# Designing a minibinder for a flavodoxin-like protein

The target is a flavodoxin-like domain-containing protein from Pseudomonadota.

Target: MAVVRIFVGTVFGNAQQVAEHAIKLFAQAGHDAQTAIPEQAEFIAEGVDLLLICTSTTGQGDIPDDLVPLFVGLRDTLPQLPGRKAAVVGLGDSSYDNFAGGGRQFIDLFEEMGLPLTQEPLIIDACEDSDPVAASRDWLTELAGKL

Starting binder: QEITKEEVVKNMHYYAYKELKDKELSEELKEKLSELLNSKDYEEAHKILREIAKIYKKDYGVEFPYNR

Predicted complex (target, then binder):
């Protein structure tokens, strides 16, 4: 059993839908998964095995407002989180400049923090997949199997 | 409570209207905004919103700010 905390950035609600499905998939695999308030104190809290970012992209390739305080806080302090792992689901649209910039900024930040990713990040392209819940199902199932 | 596809569509309507309500709109953009606001189906709304985003960039030179 792993403890998973999910940090959601969304505008329309699509990333939240992905997170809600992830909670169900992880529970079926015997894990304790919940969404968390997107604040640094929640992210760095002890007792969490996996930190999952589930985020859309807004504006000019930007992180949704929900996650900006968390991102900035982590970027400015670069806390060390030994024993922790991360995973990223990023939503985007390849017809836009800075495709999936929301998720990609977290991927780059986690590399700088030395926070290992459990598997290759999932980038979901609205040009190819209109339903991010369906597009994430297999990736989330694989992730649950590795915990 | 889980967010539904119907709620996502309502959010698409809200943010598109909020962005566009105070701008001078081309006839093409006016037509697409009207289509979006009358849409109820997620796939239909998703497709129309992507079309709005393309017209927006053409008309104003910047990306539509409320995207996935």
């Amino acid at each position: 059993m792993a403890v998973v905390r999910i940090f959601v950035g969304t505008v329309f609600g699509n990333a939240q839908q992905v997170a809600e499905h992830a909670i169900k998939l992880f529970a079926q695999a015997g894990h304790d998964a919940q969404t968390a308030i997107p604040e640094q104190a929640e992210f760095i809290a002890e007792g969490v095995d996996l930190l999952l970012i589930c985020t859309s992209t807004t504006g000019q390739g930007d992180i949704p407002d929900d996650l900006v305080p968390l991102f900035v806080g982590l970027r400015d302090t670069l806390p060390q989180l030994p024993g922790r792992k991360a995973a990223v689901v990023g939503l985007g649209d390849s017809s836009y400049d800075n495709f999936a910039g929301g998720g990609r900024q977290f991927i780059d930040l986690f590399e700088e923090m030395g926070l290992p990713l459990t598997q290759e990040p999932l980038i979901i392209d609205a040009c190819e997949d209109s339903d991010p819940v369906a597009a994430s199902r297999d990736w989330l199932t694989e992730l649950a199997g590795k915990l | 409570q889980e967010i539904t596809k119907e709620e996502v569509v309502k959010n698409m309507h809200y943010y598109a209207y909020k962005e566009l309500k105070d701008k001078e709109l081309s006839e093409e953009l006016k037509e697409k905004l009207s289509e979006l606001l009358n849409s109820k189906d997620y796939e239909e709304a998703h497709k129309i919103l992507r079309e709005i985003a393309k017209i927006y960039k053409k008309d104003y030179g910047v990306e539509f700010p409320y995207n996935r």

All structures and binding effects described here come from computation, not experiment.

## Mutant 1

Q: The starting binder takes four swaps: tyrosine 42 to lysine, leucine 49 to isoleucine, alanine 53 to glycine and tyrosine 66 to phenylalanine. The originals touch target Ser130, Phe12, Tyr96 and Val11/Phe12, respectively. What happens?

A: Predicted affinity falls, and the starting design remains the current lead. Lys42 finds target Phe12 and Asn14, but positions 49 and 53 disengage and Phe66 misses target Val11. Thinner packing may be responsible.

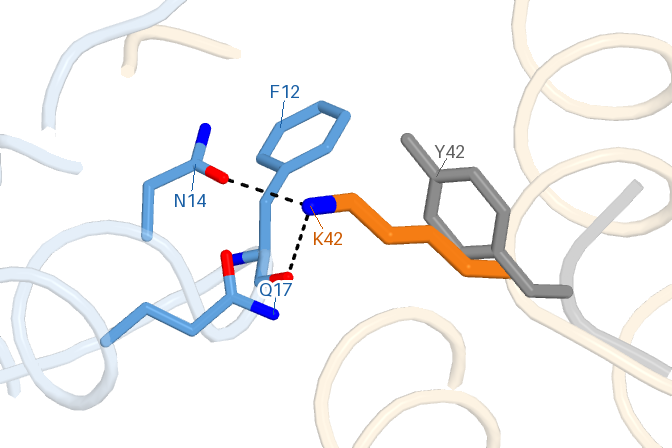
Tyrosine 42 (gray) to lysine (orange) near target Phe12, Asn14 and Gln17 (blue), with the old binder overlaid on the new pose. The close-ups each come from a single predicted structure, whose polar contacts are dashed; only those that persist from model to model count as bonds in the text.

## Mutant 2

Q: Binder Val8, in the first helix, rests against target Phe12, Gly13 and Gln17. How does valine 8 to isoleucine fare?

A: This better predicted binder becomes the current lead. Ile8 keeps those contacts and adds target Asn14, so its extra carbon probably fills spare room.

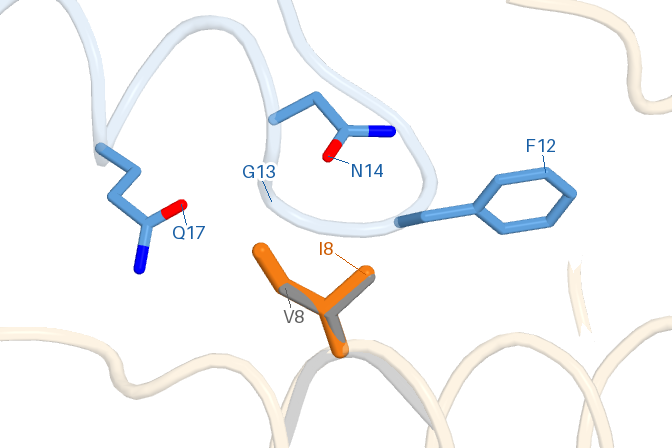
Valine 8 to isoleucine beside target Phe12, Gly13, Asn14 and Gln17.

## Mutant 3

Q: Binder Ile3 touches target Gly13, Gln16 and Gln17, Glu43 hydrogen-bonds to target Ser130, Leu49 meets target Phe12, and Phe64 grazes target Gly59 and Tyr96. What follows from isoleucine 3 to alanine, glutamate 43 to lysine, leucine 49 to glutamine and phenylalanine 64 to glutamate?

A: The calculation strongly disfavors them and finds no reliable binding arrangement. Losing three hydrophobic side chains is a plausible cause.

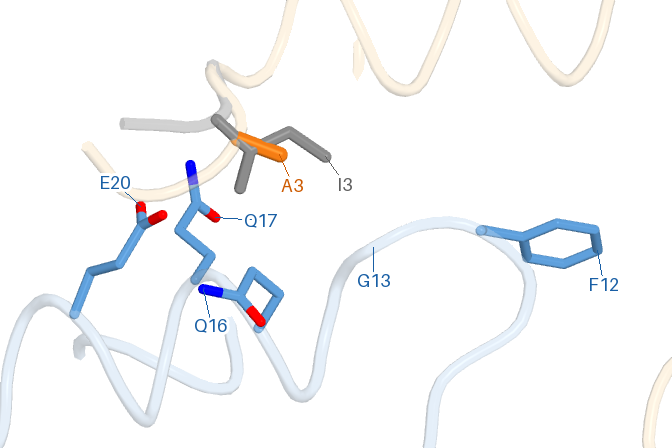
Isoleucine 3 to alanine, overlaid on the earlier pose, near target Gly13, Gln16 and Gln17.

## Mutant 4

Q: What about isoleucine 8 to tyrosine, tyrosine 42 to serine, proline 65 to serine and asparagine 67 to isoleucine? The originals contact the target's Phe12 region, Asn14/Ser130, Thr58/Gly59 and Tyr96, respectively.

A: Predicted affinity falls sharply. The binder cannot be placed with confidence, so crowding by the bulky Tyr8 is only a guess.

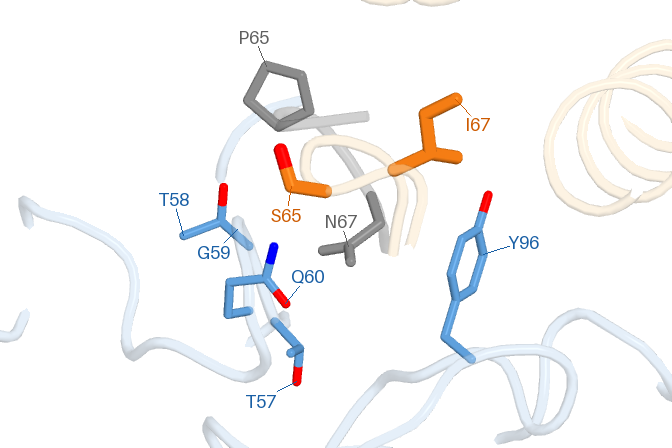
Asparagine 67 to isoleucine and proline 65 to serine near target Thr58, Gly59 and Tyr96.

## Mutant 5

Q: Binder Ile3, His46, Pro65 and Tyr66 meet the target's Gln17 region, Ala126, Thr58/Gly59 and Val11/Phe12, respectively. How do isoleucine 3 to histidine, histidine 46 to phenylalanine, proline 65 to threonine and tyrosine 66 to methionine fare?

A: They make a much poorer predicted binder, with no trustworthy structure to explain why.

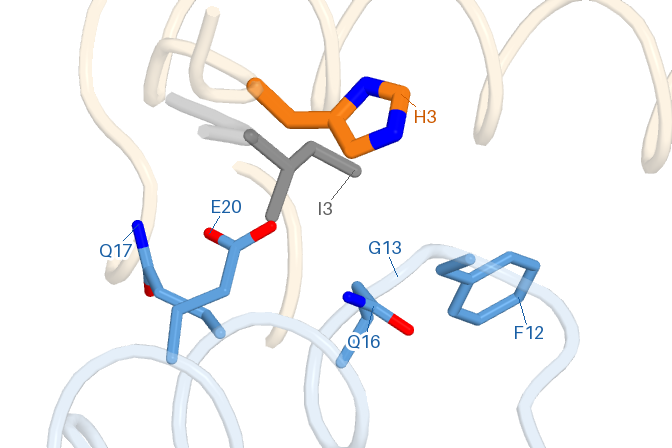
Isoleucine 3 to histidine, overlaid on the earlier pose, near target Gln16, Gln17 and Glu20.

## Mutant 6

Q: The binder's last residue touches target Gly92 and shares a backbone hydrogen bond with target Thr57. What does arginine 68 to glutamine do?

A: Predicted affinity hardly moves, and the swap is not kept. Gln68 trades the Thr57 bond for one to target Gly92 and packing against Leu91, perhaps an even exchange.

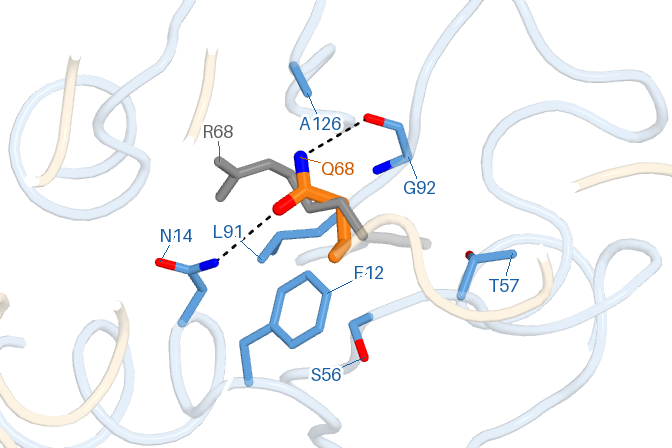
Arginine 68 to glutamine near target Thr57, Leu91 and Gly92.

## Mutant 7

Q: Binder Glu2 lies against target Glu20 and forms a salt bridge with target Lys24. Does glutamate 2 to serine matter?

A: The modelled interaction is about the same, so Glu2 stays. Ser2 only brushes both partners; relief from the neighboring negative charge may offset the lost bridge.

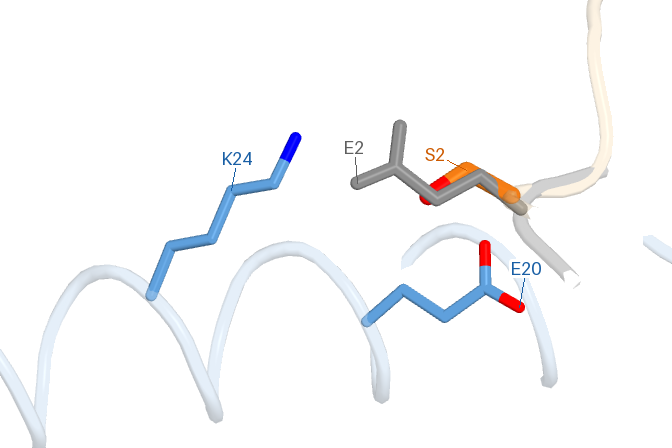
Glutamate 2 to serine beside target Glu20 and Lys24.

## Mutant 8

Q: Consider lysine 5 to arginine, tyrosine 15 to tryptophan, phenylalanine 64 to aspartate and arginine 68 to asparagine. In order, the originals touch target Gln17/Asp131, Val11/Phe12, Gly59/Tyr96 (lightly) and Thr57/Gly92. What results?

A: The set is expected to hurt greatly. Trp15 loses target Val11 and Asn68 makes only glancing contacts, although Asp64 hydrogen-bonds to target Tyr96. Lost packing may contribute, but no swap is isolated.

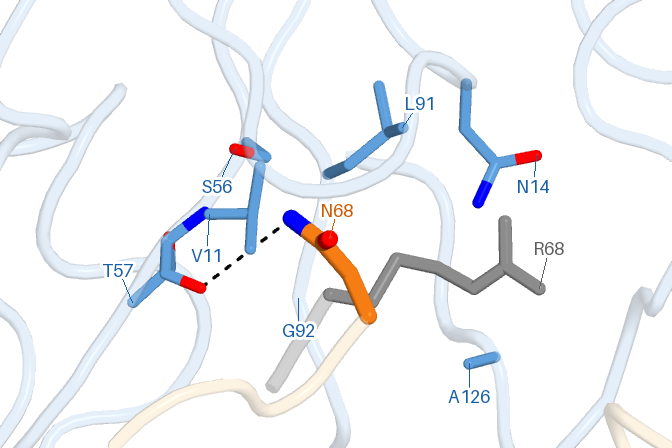
Arginine 68 to asparagine near target Ser56, Thr57 and Leu91.

## Mutant 9

Q: Binder Ile8, His46, Asn67 and Arg68 contact the target's Phe12 region, Ala126, Tyr96 and Thr57/Gly92, respectively. What comes of isoleucine 8 to valine, histidine 46 to glutamine, asparagine 67 to glutamate and arginine 68 to phenylalanine?

A: Predicted affinity is roughly level, and the current lead stands. Glu67 bonds to the target backbone at Thr57, Asp93 and Ala100, while Phe68 settles against target Leu91, Ala126 and Pro132. Returning to Val8 loses target Asn14, possibly cancelling those gains.

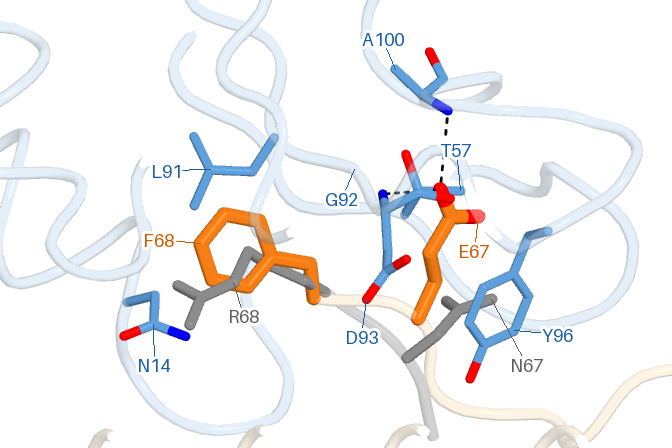
Arginine 68 to phenylalanine and asparagine 67 to glutamate near target Thr57, Leu91 and Asp93.

## Mutant 10

Q: Binder Glu7 has no lasting target contact, while His46, Asn67 and Arg68 touch target Ala126, Tyr96 and Thr57/Gly92. How do glutamate 7 to aspartate, histidine 46 to methionine, asparagine 67 to glutamine and arginine 68 to glutamine fare?

A: The modelled interaction gets much stronger, and all four swaps enter the current lead. Gln67 hydrogen-bonds to the target backbone at Thr57, Asp93, Asn98 and Ala100, and Gln68 bonds to target Ser56, Gly92 and Ile124. Asp7 and Met46 make little or no contact.

Glutamine's amide both donates and accepts hydrogen bonds, which probably suits these target loops. Gln68 alone was neutral, however, so credit goes to the combination.

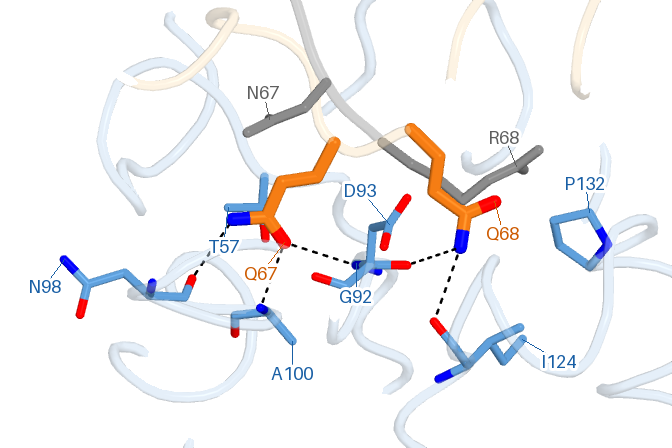
Arginine 68 to glutamine and asparagine 67 to glutamine among target Thr57, Gly92, Asp93, Asn98, Ala100 and Ile124.

## Mutant 11

Q: Binder Gln67 bonds to target Thr57, Asp93, Asn98 and Ala100. What does glutamine 67 to aspartate do?

A: The calculation disfavors it. Asp67 touches target Thr57, Asp93 and Tyr96 but loses those hydrogen bonds. It is probably too short, and its side chain cannot donate to backbone carbonyls.

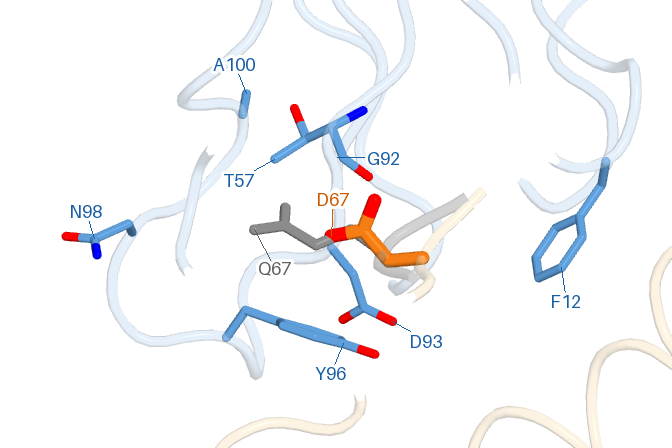
Glutamine 67 to aspartate near target Asp93, Asn98 and Ala100.

## Mutant 12

Q: Binder Lys5 and Arg50 form salt bridges with target Asp131 and Asp93, Tyr66 covers target Val11/Phe12, and Gln67 bonds to the target's loops. What about lysine 5 to valine, arginine 50 to phenylalanine, tyrosine 66 to valine and glutamine 67 to tyrosine?

A: Predicted affinity falls steeply, and no dependable complex emerges. Removing both positive charges and the glutamine amide may strip away too many anchors.

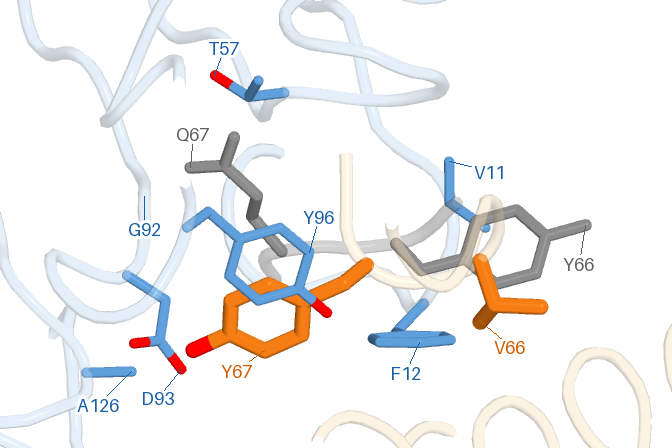
Glutamine 67 to tyrosine and tyrosine 66 to valine, overlaid on the earlier pose, near target Phe12, Asp93 and Tyr96.

## Mutant 13

Q: Binder Thr4 grazes target Gln17, Val62 lacks steady contact, Phe64 brushes target Gly59/Tyr96, and Gln68 bonds to target Ser56, Gly92 and Ile124. What follows from threonine 4 to histidine, valine 62 to leucine, phenylalanine 64 to isoleucine and glutamine 68 to valine?

A: This is a far poorer predicted binder. Val68 gains a backbone bond to target Thr57 but loses glutamine's bonds, and binder Pro65 loses its bond to target Gly59. The tail may sit less securely.

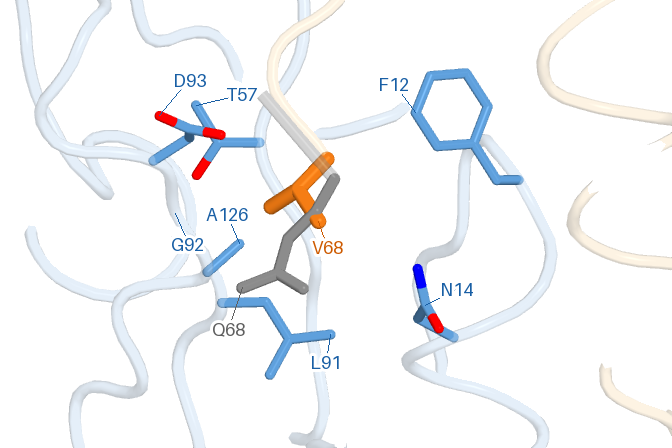
Glutamine 68 to valine near target Thr57, Leu91 and Gly92.

## Mutant 14

Q: Binder Lys5 hydrogen-bonds to target Gln17 and pairs with target Asp131. How does lysine 5 to arginine fare?

A: Predicted binding is essentially unchanged, so Lys5 stays. Arg5 keeps both links and adds one to target Asn14, suggesting either positive side chain serves.

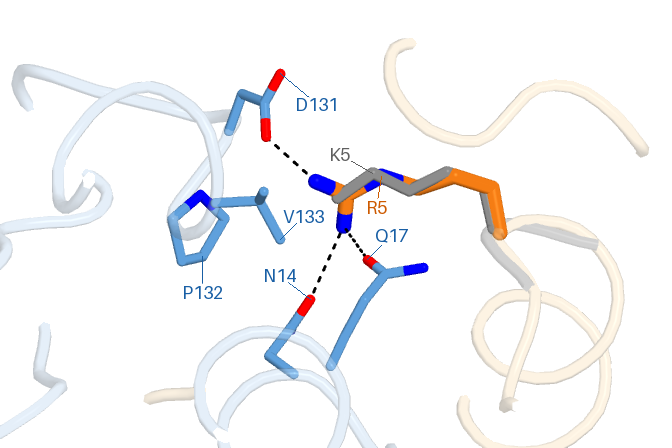
Lysine 5 to arginine near target Asn14, Gln17 and Asp131.

## Mutant 15

Q: Binder Tyr42, in the third helix, hydrogen-bonds to target Asn14 and Ser130. What does tyrosine 42 to glycine do?

A: The calculation shows no clear preference, and Tyr42 is retained. Gly42 loses these contacts, but binder Glu43 now leans on target Ser130 and binder Met46 on target Phe12, perhaps compensating.

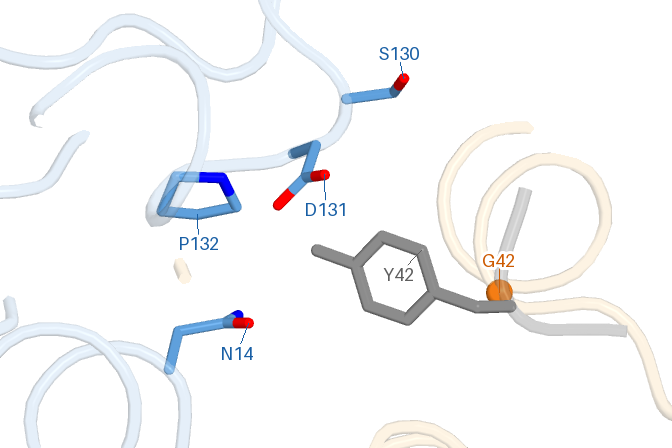
Tyrosine 42 to glycine near target Asn14 and Ser130.

## Mutant 16

Q: Take isoleucine 3 to tyrosine, asparagine 11 to tyrosine, tyrosine 42 to leucine and glutamate 63 to tyrosine. The originals contact the target's Gln17 region, Phe12, Asn14/Ser130 and Gln60/Tyr96/Asp97, respectively. What happens?

A: The modelled interaction gets much weaker. Although Tyr63 gains a hydrogen bond to target Asp97, bonds from binder positions 5, 11, 42 and 43 disappear, probably outweighing it.

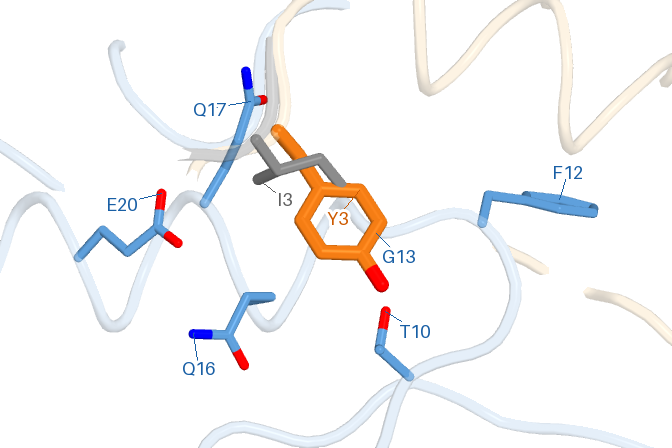
Isoleucine 3 to tyrosine near target Phe12, Gly13 and Gln16.

## Mutant 17

Q: Binder Phe64 only skims target Gly59 and Tyr96. Does phenylalanine 64 to valine matter?

A: It is expected to hurt badly. Val64 rests on target Tyr96, and new bonds form to target Thr58 and Ala126. Yet binder Glu63 and Pro65 lose bonds to target Asp97 and Gly59, and binder Tyr66 leaves target Val11. The ring may hold the tail in shape.

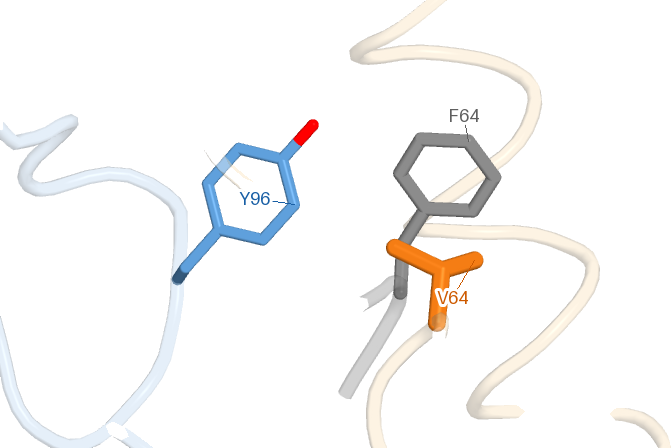
Phenylalanine 64 to valine beside target Tyr96.

## Mutant 18

Q: Binder Glu43 hydrogen-bonds to target Ser130. What does glutamate 43 to lysine do?

A: Predicted affinity holds about steady, and the swap is not kept. Lys43 merely brushes target Asp129, suggesting the original bond contributes little.

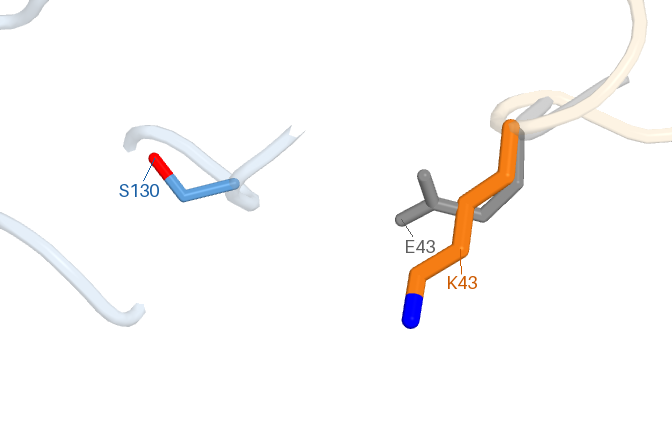
Glutamate 43 to lysine beside target Ser130.

## What the predictions favor

The best design is mutant 10, carrying Asp7, Ile8, Met46, Gln67 and Gln68, with much higher predicted affinity than the start.

Final binder: QEITKEDIVKNMHYYAYKELKDKELSEELKEKLSELLNSKDYEEAMKILREIAKIYKKDYGVEFPYQQ

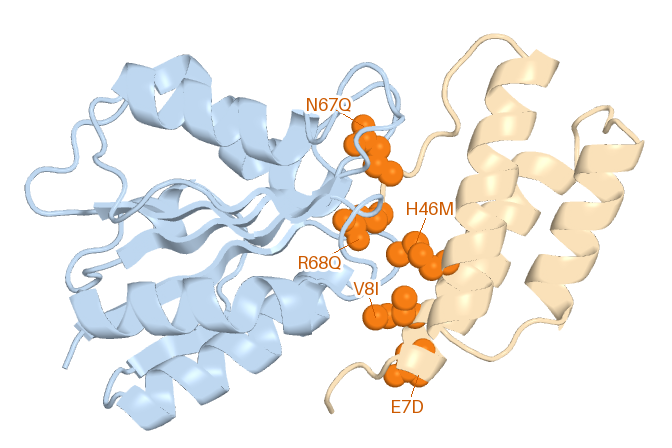
The final complex, with the target pale blue, the binder pale orange and side chains that differ from the start as orange spheres.

The predictions favor hydrophobic cover around target Phe12, supplied by binder Ile8, Met12, Tyr15, Leu49 and Tyr66, with isoleucine preferred to valine at 8. In the tail, they favor phenylalanine at 64 and glutamines at 67 and 68 that reach the target's loop backbones. The best design also pairs binder Lys5, Arg50 and Lys57 with target Asp131, Asp93 and Asp97, though no mutant isolates the value of these salt bridges.

Binder positions 2, 5, 42 and 43 tolerate the single swaps tried. The calculations argue against aspartate at 67, valine at 64 and, less specifically, combinations that disturb the hydrophobic cover or several polar anchors at once.